# A Minibinder for a Phosphoesterase, One Variant at a Time

The target is a phosphoesterase from Tissierellia bacterium, and the binder is a 91-residue minibinder.

Target sequence: MKVLVISDSHGDQKTVEEIIRKEKPDLSLHLGDFGRDLKEGISVRGNCDGLSHFPLKRILELKGHRIMMSHGHKEGVKRGLNNLYYHAKEQGVNIVLFGHTHLPLQERIGDILFLNPGSVSLPPPGRKGSYLILELEQGKIEAQFEQIMD

Starting binder sequence: QRKLTKLLKKQKALIDEGNDALFELAKALGKGGKKISKKKIDKMFDRMVDILDEMIKIAKEIADFDRLASMPETKENKLKLIKELVYDINN

Predicted structure:
């Protein structure tokens, strides 16, 4: 199962559509900050989506994996992953997808894999935009970070 | 039916307009923002209050009780909510 994970697209719907056309994922996930840039898929609310109906968190069950989606702004992920980790443990998830920092990240803490795709449109200075491809199978996960090339 | 579909489309458009206006207000108040007149800032807050009022009206028409439960009733509390949302964007 091929899953596209994007975050922090900030109105760049054209680039989101180009990524989907290139990657042809089975499922697309948006971790917040202009979740409306994703026409079809599953979105959570970021700090720039304050009036949207998207939930702050979602729990997904895909190919035997229990996955938490959160933008992370309410958990203070810019200051560290401690609060997000405690929420993830409480929910019994093995994968956490988060955004907000605009920095790609792959880190395992205890039994939980933390993944941040970075920002589609607003990477830090000197970096390119990025996204994440997950290949999910029963008992297996592969994460591949991709750069957005102009 | 048909009227409900129109109201749901109007609600979505208003939410999108509200988030866009909120982002512009956050930019105007942010650390890197240029000095903008108090008059212009006040108008941006007034626009945000108007958008919240329209969101409440539509939520009542379509019985969106989750939206109504989260919405402040007084202008003072609407301004407080707007400031909290601006803080979230800038931090």
């Amino acid at each position: 199962m091929k899953v596209l994970v994007i975050s922090d697209s900030h109105g760049d719907q054209k680039t989101v559509e180009e990524i989907i056309r290139k990657e042809k994922p089975d499922l697309s996930l948006h971790l917040g900050d202009f979740g409306r840039d994703l026409k079809e898929g599953i979105s959570v609310r970021g700090n720039c989506d304050g009036l949207s109906h998207f939930p702050l968190k979602r729990i997904l069950e895909l190919k035997g994996h229990r996955i938490m989606m959160s933008h992370g702004h309410k958990e203070g992920v810019k200051r560290g992953l401690n609060n997000l980790y405690y929420h993830a443990k409480e929910q019994g998830v093995n994968i956490v997808l988060f955004g907000h920092t605009h920095l790609p990240l792959q880190e395992r803490i205890g039994d939980i894999l933390f993944l941040n795709p970075g920002s589609v449109s607003l990477p830090p200075p000197g970096r390119k935009g990025s996204y994440l491809i997950l290949e999910l199978e029963q008992g297996k996960i592969e994460a591949q970070f991709e750069q957005i090339m102009d | 039916q048909r009227k409900l579909t129109k109201l749901l489309k109007k609600q979505k458009a208003l939410i999108d307009e509200g988030n866009d206006a909120l982002f512009e207000l956050a930019k105007a108040l942010g650390k890197g923002g240029k000095k903008i007149s108090k008059k212009k800032i006040d108008k941006m807050f007034d626009r945000m209050v108007d958008i919240l009022d329209e969101m409440i009206k539509i939520a009542k028409e379509i019985a969106d009780f989750d939206r109504l439960a989260s919405m402040p009733e007084t202008k003072e509390n609407k301004l407080k909510l707007i400031k909290e949302l601006v803080y979230d964007i800038n931090n």

Everything below is computed: the structures are models, and each outcome comes from a predicted interface score, not from an assay.

## 1. N19→Q with D88→E

Taken together, N19→Q and D88→E gave a variant that may well bind the target more tightly than the starting design, its parent, according to the prediction. It became the new parent. N19, on the binder's first helix, had packed on the target's D49 and L51, and its side chain had hydrogen-bonded to S52 and to the backbone of G50 and L51. Q19 instead packed on the target's F34 and hydrogen-bonded to R36, D49 and the backbone of C48. On the fourth helix, D88 had paired with the target's K74 through a salt bridge; E88 kept the backbone hydrogen bond to N47, but the salt bridge was not seen in this model. The binder's F23 also gained packing on F34. The contacts do not show which mutation helped.

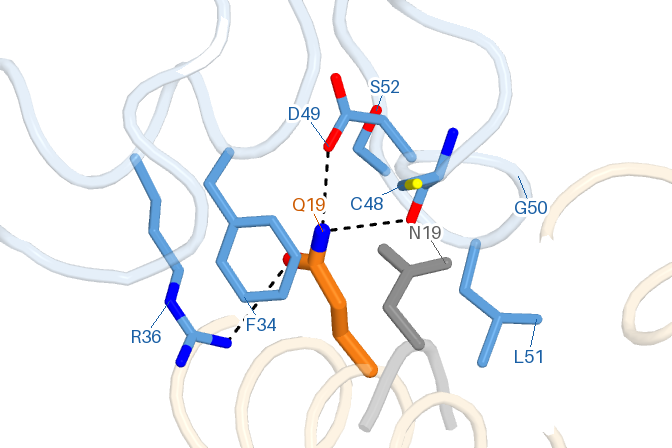
Close-up of N19→Q, with the old side chain in gray, the new one in orange and target residues, including F34, R36, D49 and L51, in blue. Here and below, any dashes link polar atoms that lie close in one sampled model; a bond that most other predictions lack is treated as absent in the text.

## 2. T5→L

It was through T5→L that the binder was modified next, and its predicted affinity for the target held steady. The parent stayed as it was. T5 sits near the start of the first helix, where it had no steady contact with the target, and L5 had none either. Swapping a small polar side chain for a larger nonpolar one probably mattered little because the position lies away from the interface.

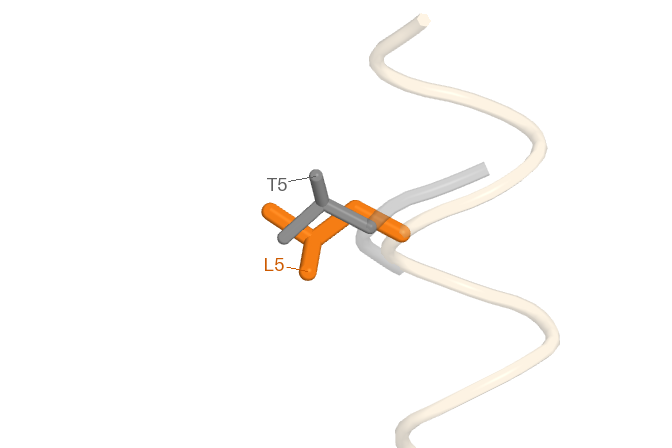
Close-up of T5→L, where no target residue is close enough to be drawn.

## 3. I15→M

The I15→M variant was predicted to bind the target less avidly than the parent, so the mutation was not kept. I15, on the first helix, had packed on the target's L51 and H53. M15 still packed on H53, but its other partner was now S52 instead of L51. Both side chains are nonpolar, so the likelier problem is the lost neighbor: trading nonpolar L51 for polar S52 may have made a poorer fit.

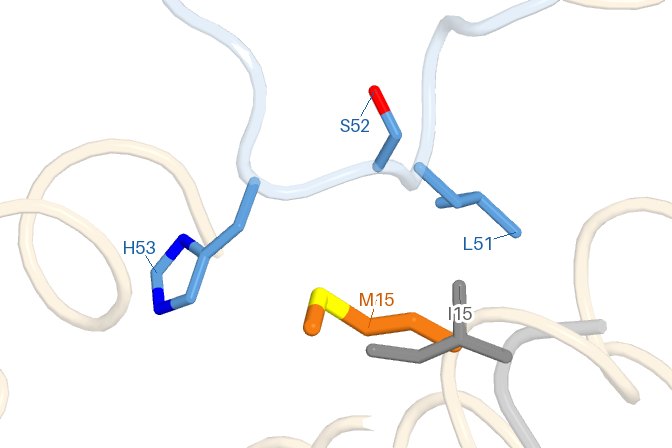
Close-up of I15→M beside the target's L51, S52 and H53.

## 4. F23→I with N91→M

With F23→I and N91→M made together, the variant may well bind the target more tightly than the parent, by the model's estimate. Both mutations were carried forward. F23, on the first helix, had packed on the target's F34; the smaller I23 packed on both F34 and C48. N91, at the binder's tail end, had touched nothing steadily, whereas M91 packed on the target's H73 and formed a backbone hydrogen bond to K78. Nearby, the binder's I89 gained a backbone hydrogen bond to N47. New nonpolar packing at either site could account for the gain, and the pair was not separated.

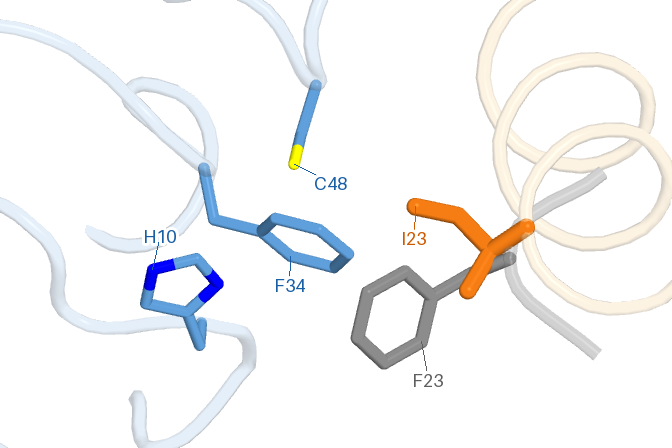
Close-up of F23→I beside the target's H10, F34 and C48.

## 5. D64→E with R67→D

It was through D64→E and R67→D that the binder was modified here, and its predicted affinity for the target fell sharply. The parent was retained. D64, in a loop, had hydrogen-bonded to the target's H53. R67, on the third helix, had used its side chain to hydrogen-bond to H53 and to the backbone of L51. The model could not place the variant with confidence, so its new contacts cannot be read. R67→D reversed a charge and shortened the side chain, which may have cost those bonds, but D64→E changed at the same time.

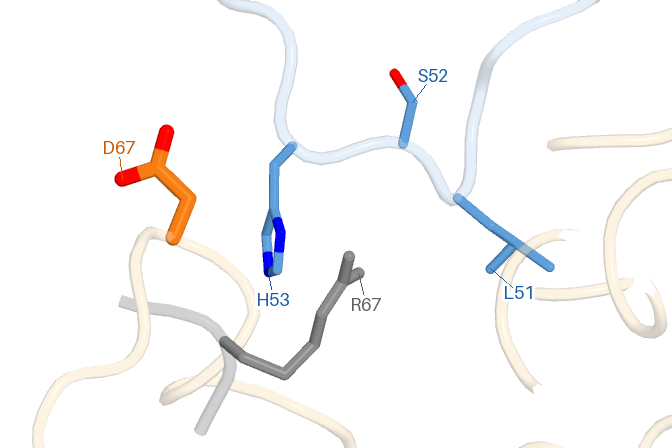
Close-up of R67→D, laid onto the earlier design's pose, beside the target's L51, S52 and H53.

## 6. I23→K

The I23→K variant was predicted to bind the target far less avidly than the parent, and it was dropped. I23, on the first helix, had packed on the target's F34 and C48. With K23, the model settled on no reliable placement. A charged side chain is a poor substitute for a nonpolar one in such packing, which probably explains the result.

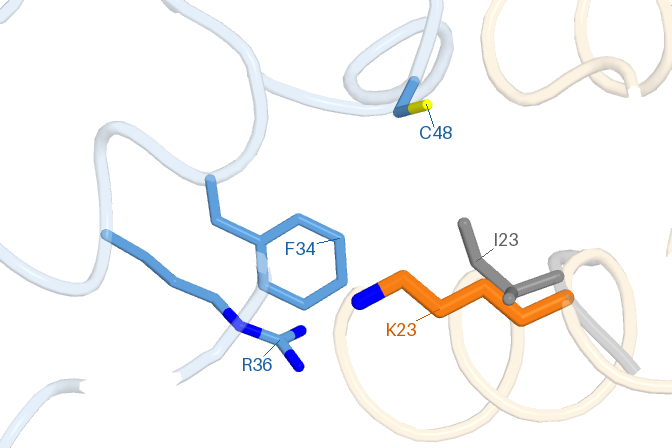
Close-up of I23→K, laid onto the earlier design's pose, beside the target's F34, R36 and C48.

## 7. I23→V with M55→Y

Together, I23→V and M55→Y made a variant that may well bind the target far less tightly than the parent, if the prediction holds. Neither mutation was kept. I23 had packed on the target's F34 and C48, while M55, on the second helix, had packed on L51. The variant's pose was too uncertain to show what replaced those contacts. V is nonpolar like I, only smaller, while Y is bulkier than M and carries a polar group. Either change could have upset the packing, and the contacts do not say which did.

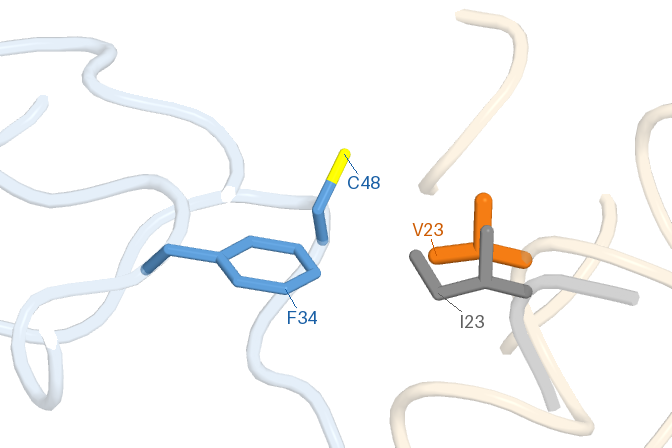
Close-up of I23→V beside the target's F34 and C48.

## 8. Q19→L

It was through Q19→L that the binder was modified, and its predicted affinity for the target dropped by a wide margin. The parent kept Q19. In the parent model at this stage, Q19 on the first helix hydrogen-bonded to the target's D49. L19 came without a trustworthy pose. Leucine's side chain cannot form hydrogen bonds, so losing that polar link is a plausible cause.

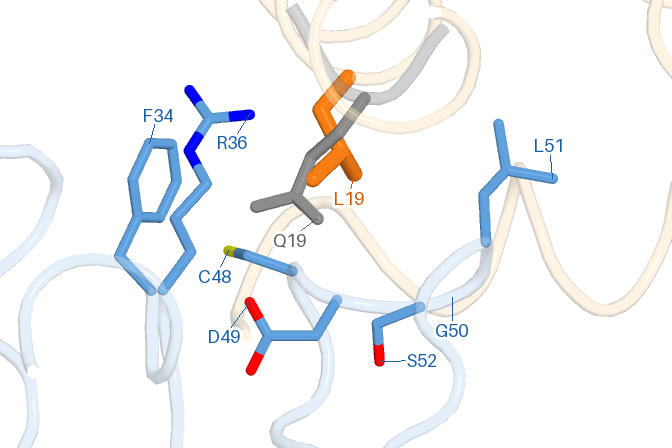
Close-up of Q19→L, laid onto the earlier design's pose, beside target residues including R36, D49 and L51.

## 9. D16→E with G18→V

The variant with D16→E and G18→V was predicted to bind the target much less avidly than the parent, which remained in place. D16, on the first helix, had packed on the target's R36, formed a salt bridge with it and added a backbone hydrogen bond. G18, on the same helix, had only grazed L51. No dependable pose emerged for the variant. Glutamate keeps the negative charge, so lost charge is not the explanation; the longer acid or the bulkier V18 may have fitted badly, and the two were not tested apart.

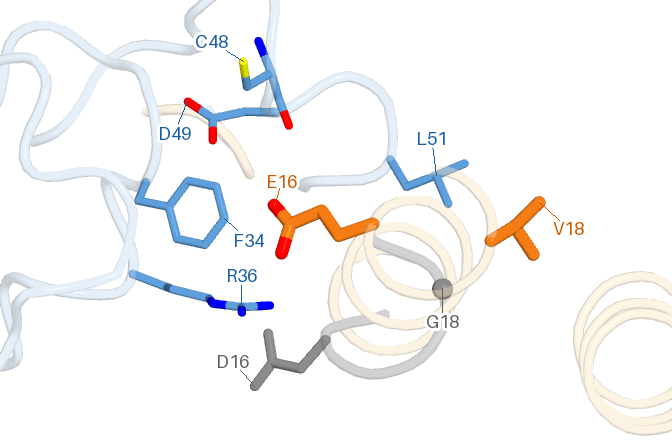
Close-up of D16→E and G18→V, laid onto the earlier design's pose, beside target residues including R36, D49 and L51.

## 10. E88→L

Taken alone, the E88→L variant may well bind the target far less tightly than the parent, on the model's reckoning. E88 stayed. In the parent, this fourth-helix residue made a backbone hydrogen bond to the target's N47 and a salt bridge with K74. The model gave L88 no clear position at the interface. Leucine has no charge to pair with K74, which is the likeliest reason for the fall.

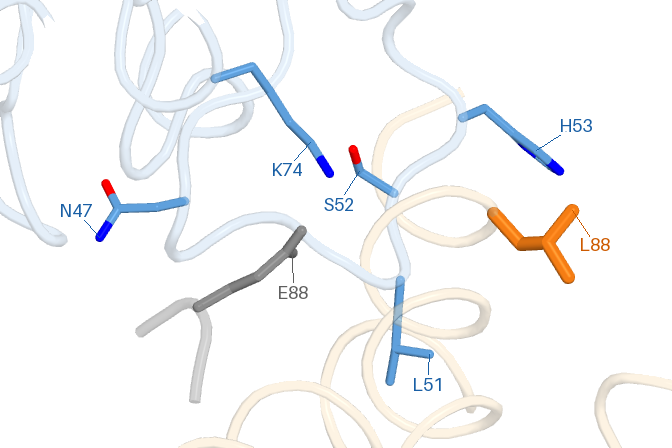
Close-up of E88→L, laid onto the earlier design's pose, beside target residues including N47, H53 and K74.

## 11. R67→S

It was through R67→S that the binder was modified, and its predicted affinity for the target fell steeply. The parent kept R67, whose side chain hydrogen-bonded to the target's H53 and to the backbone of L51. S67 came only marginally close to H53, and the binder's M55 also lost its packing on L51. Serine is much shorter than arginine and uncharged, so it probably could not replace those bonds.

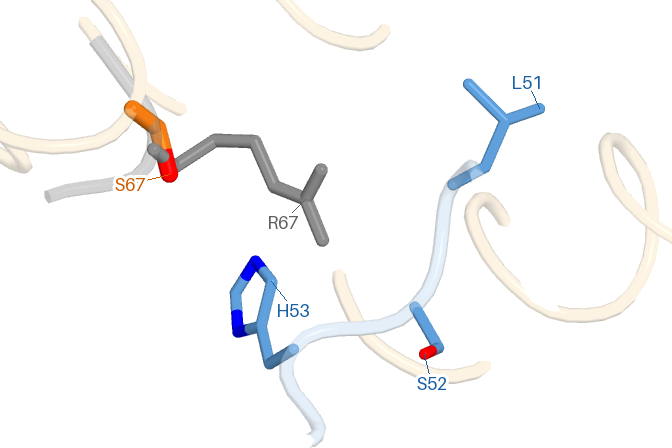
Close-up of R67→S beside the target's L51, S52 and H53.

## 12. D16→A with Q19→K

The variant joining D16→A and Q19→K was predicted to bind the target far less avidly than the parent, and neither mutation was adopted. D16 had held the target's R36 by a salt bridge, packing and a backbone hydrogen bond; Q19 had hydrogen-bonded to D49. The variant had no well-defined pose. Alanine cannot form a salt bridge with R36, which may be part of the story, but the share owed to K19 is unknown.

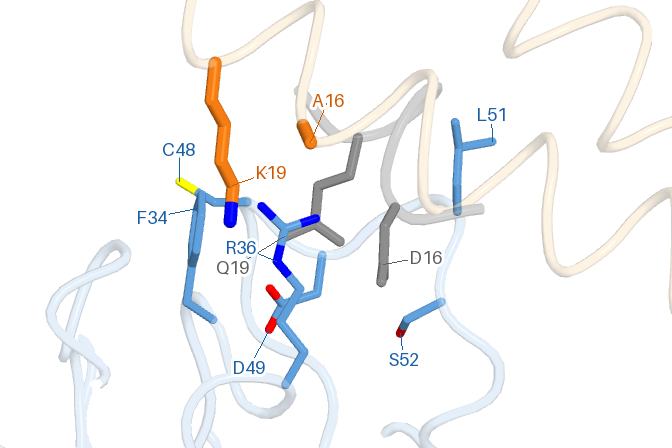
Close-up of Q19→K and D16→A, laid onto the earlier design's pose, beside target residues including R36, D49 and L51.

## 13. L52→F with L85→Q

In combination, L52→F and L85→Q gave a variant that may well bind the target far less tightly than the parent, as modelled. The parent carried on unchanged. L52, on the second helix, had been at the fringe of the target's L51, while L85, on the fourth, had packed on G50 and L51. The model was unsure where the variant sat. Polar Q85 probably suits nonpolar L51 less well than leucine did, though F52 may also have contributed.

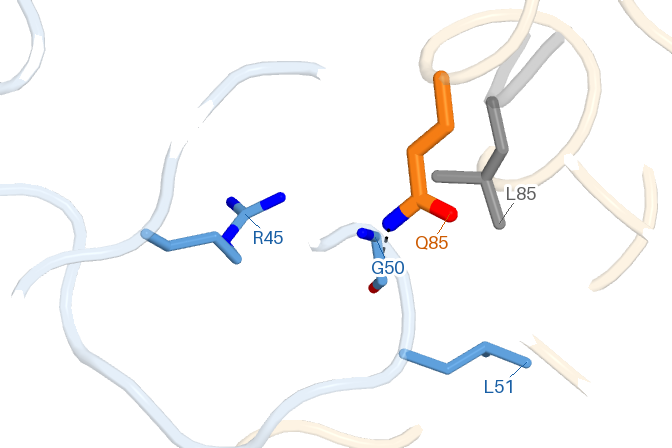
Close-up of L85→Q beside the target's R45, G50 and L51.

## 14. Q19→N

It was through Q19→N that the binder was modified, and its predicted affinity for the target rose. The variant became the parent, with position 19 back to its starting residue. Q19 had hydrogen-bonded to the target's D49. N19 packed on D49 and L51, and its side chain hydrogen-bonded to S52 and to the backbone of G50 and L51. This fuller set of contacts may explain the gain. It also suggests that D88→E, rather than N19→Q, helped in the first variant, although the rest of the binder had changed since then.

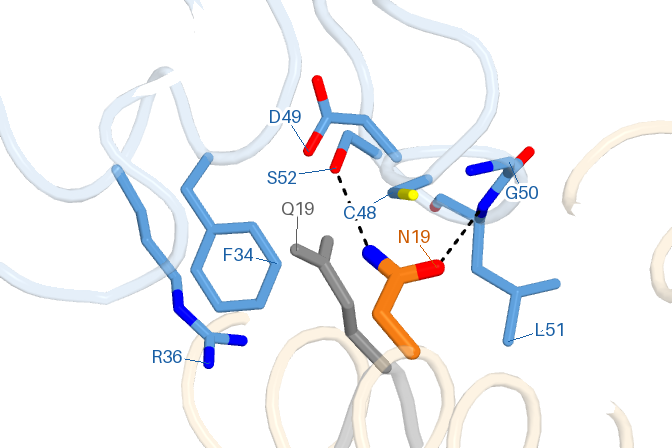
Close-up of Q19→N beside target residues including D49, G50, L51 and S52.

## 15. I89→R

The I89→R variant was predicted to bind the target far less avidly than the parent, so I89 remained. On the fourth helix, I89 had packed on the target's C48 and made a backbone hydrogen bond to N47. R89 could not be positioned with any certainty. A large charged side chain is probably unwelcome where a nonpolar one had packed.

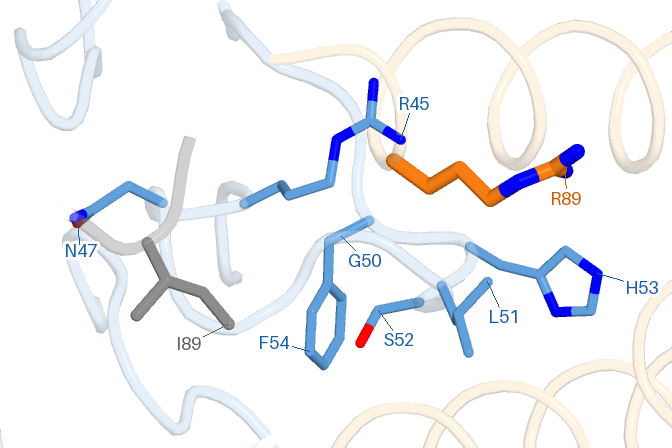
Close-up of I89→R, laid onto the earlier design's pose, beside target residues including N47, L51 and H53.

## The final design

The best design was the Q19→N variant. It differs from the starting binder by F23→I, D88→E and N91→M, and it was predicted to bind far better, with a confidently modelled interface.

Final binder sequence: QRKLTKLLKKQKALIDEGNDALIELAKALGKGGKKISKKKIDKMFDRMVDILDEMIKIAKEIADFDRLASMPETKENKLKLIKELVYEINM

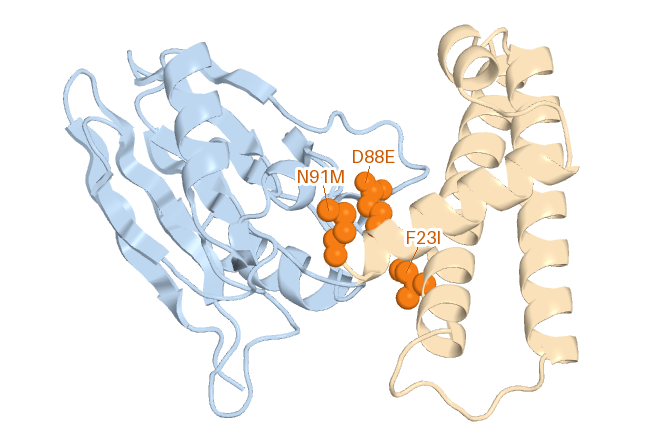
The whole final complex, with the target in pale blue, the binder in pale orange and the side chains that differ from the start as orange spheres.

## What this target wants from a binder

The predictions favor a binder that matches three features of the target.

The first is the loop from C48 to S52. N19 and R67 reach its backbone with their side chains. At position 19, asparagine was favored over glutamine, and leucine fared badly alone; lysine failed only alongside D16→A. At position 67, the long, charged arginine looks important, since serine alone brought a large predicted loss.

The second is positive charge. The binder's D16 and D20 pair with the target's R36, and E88 pairs with K74. An acid is favored at 88, where leucine did poorly. Keeping D16 is prudent, but both of its replacements came with a second mutation, and D20 was never tested.

The third is a set of nonpolar contacts. I15, M55 and L85 meet L51, I23 meets F34, and I89 meets C48. Charge is best avoided at 23 and 89, and I15 was preferred to methionine. The evidence at 55 and 85 is weaker, because those mutations were paired. M91, packing on H73, is a promising addition, though its benefit was never separated from that of I23. Position 5, away from the target, appears free to vary.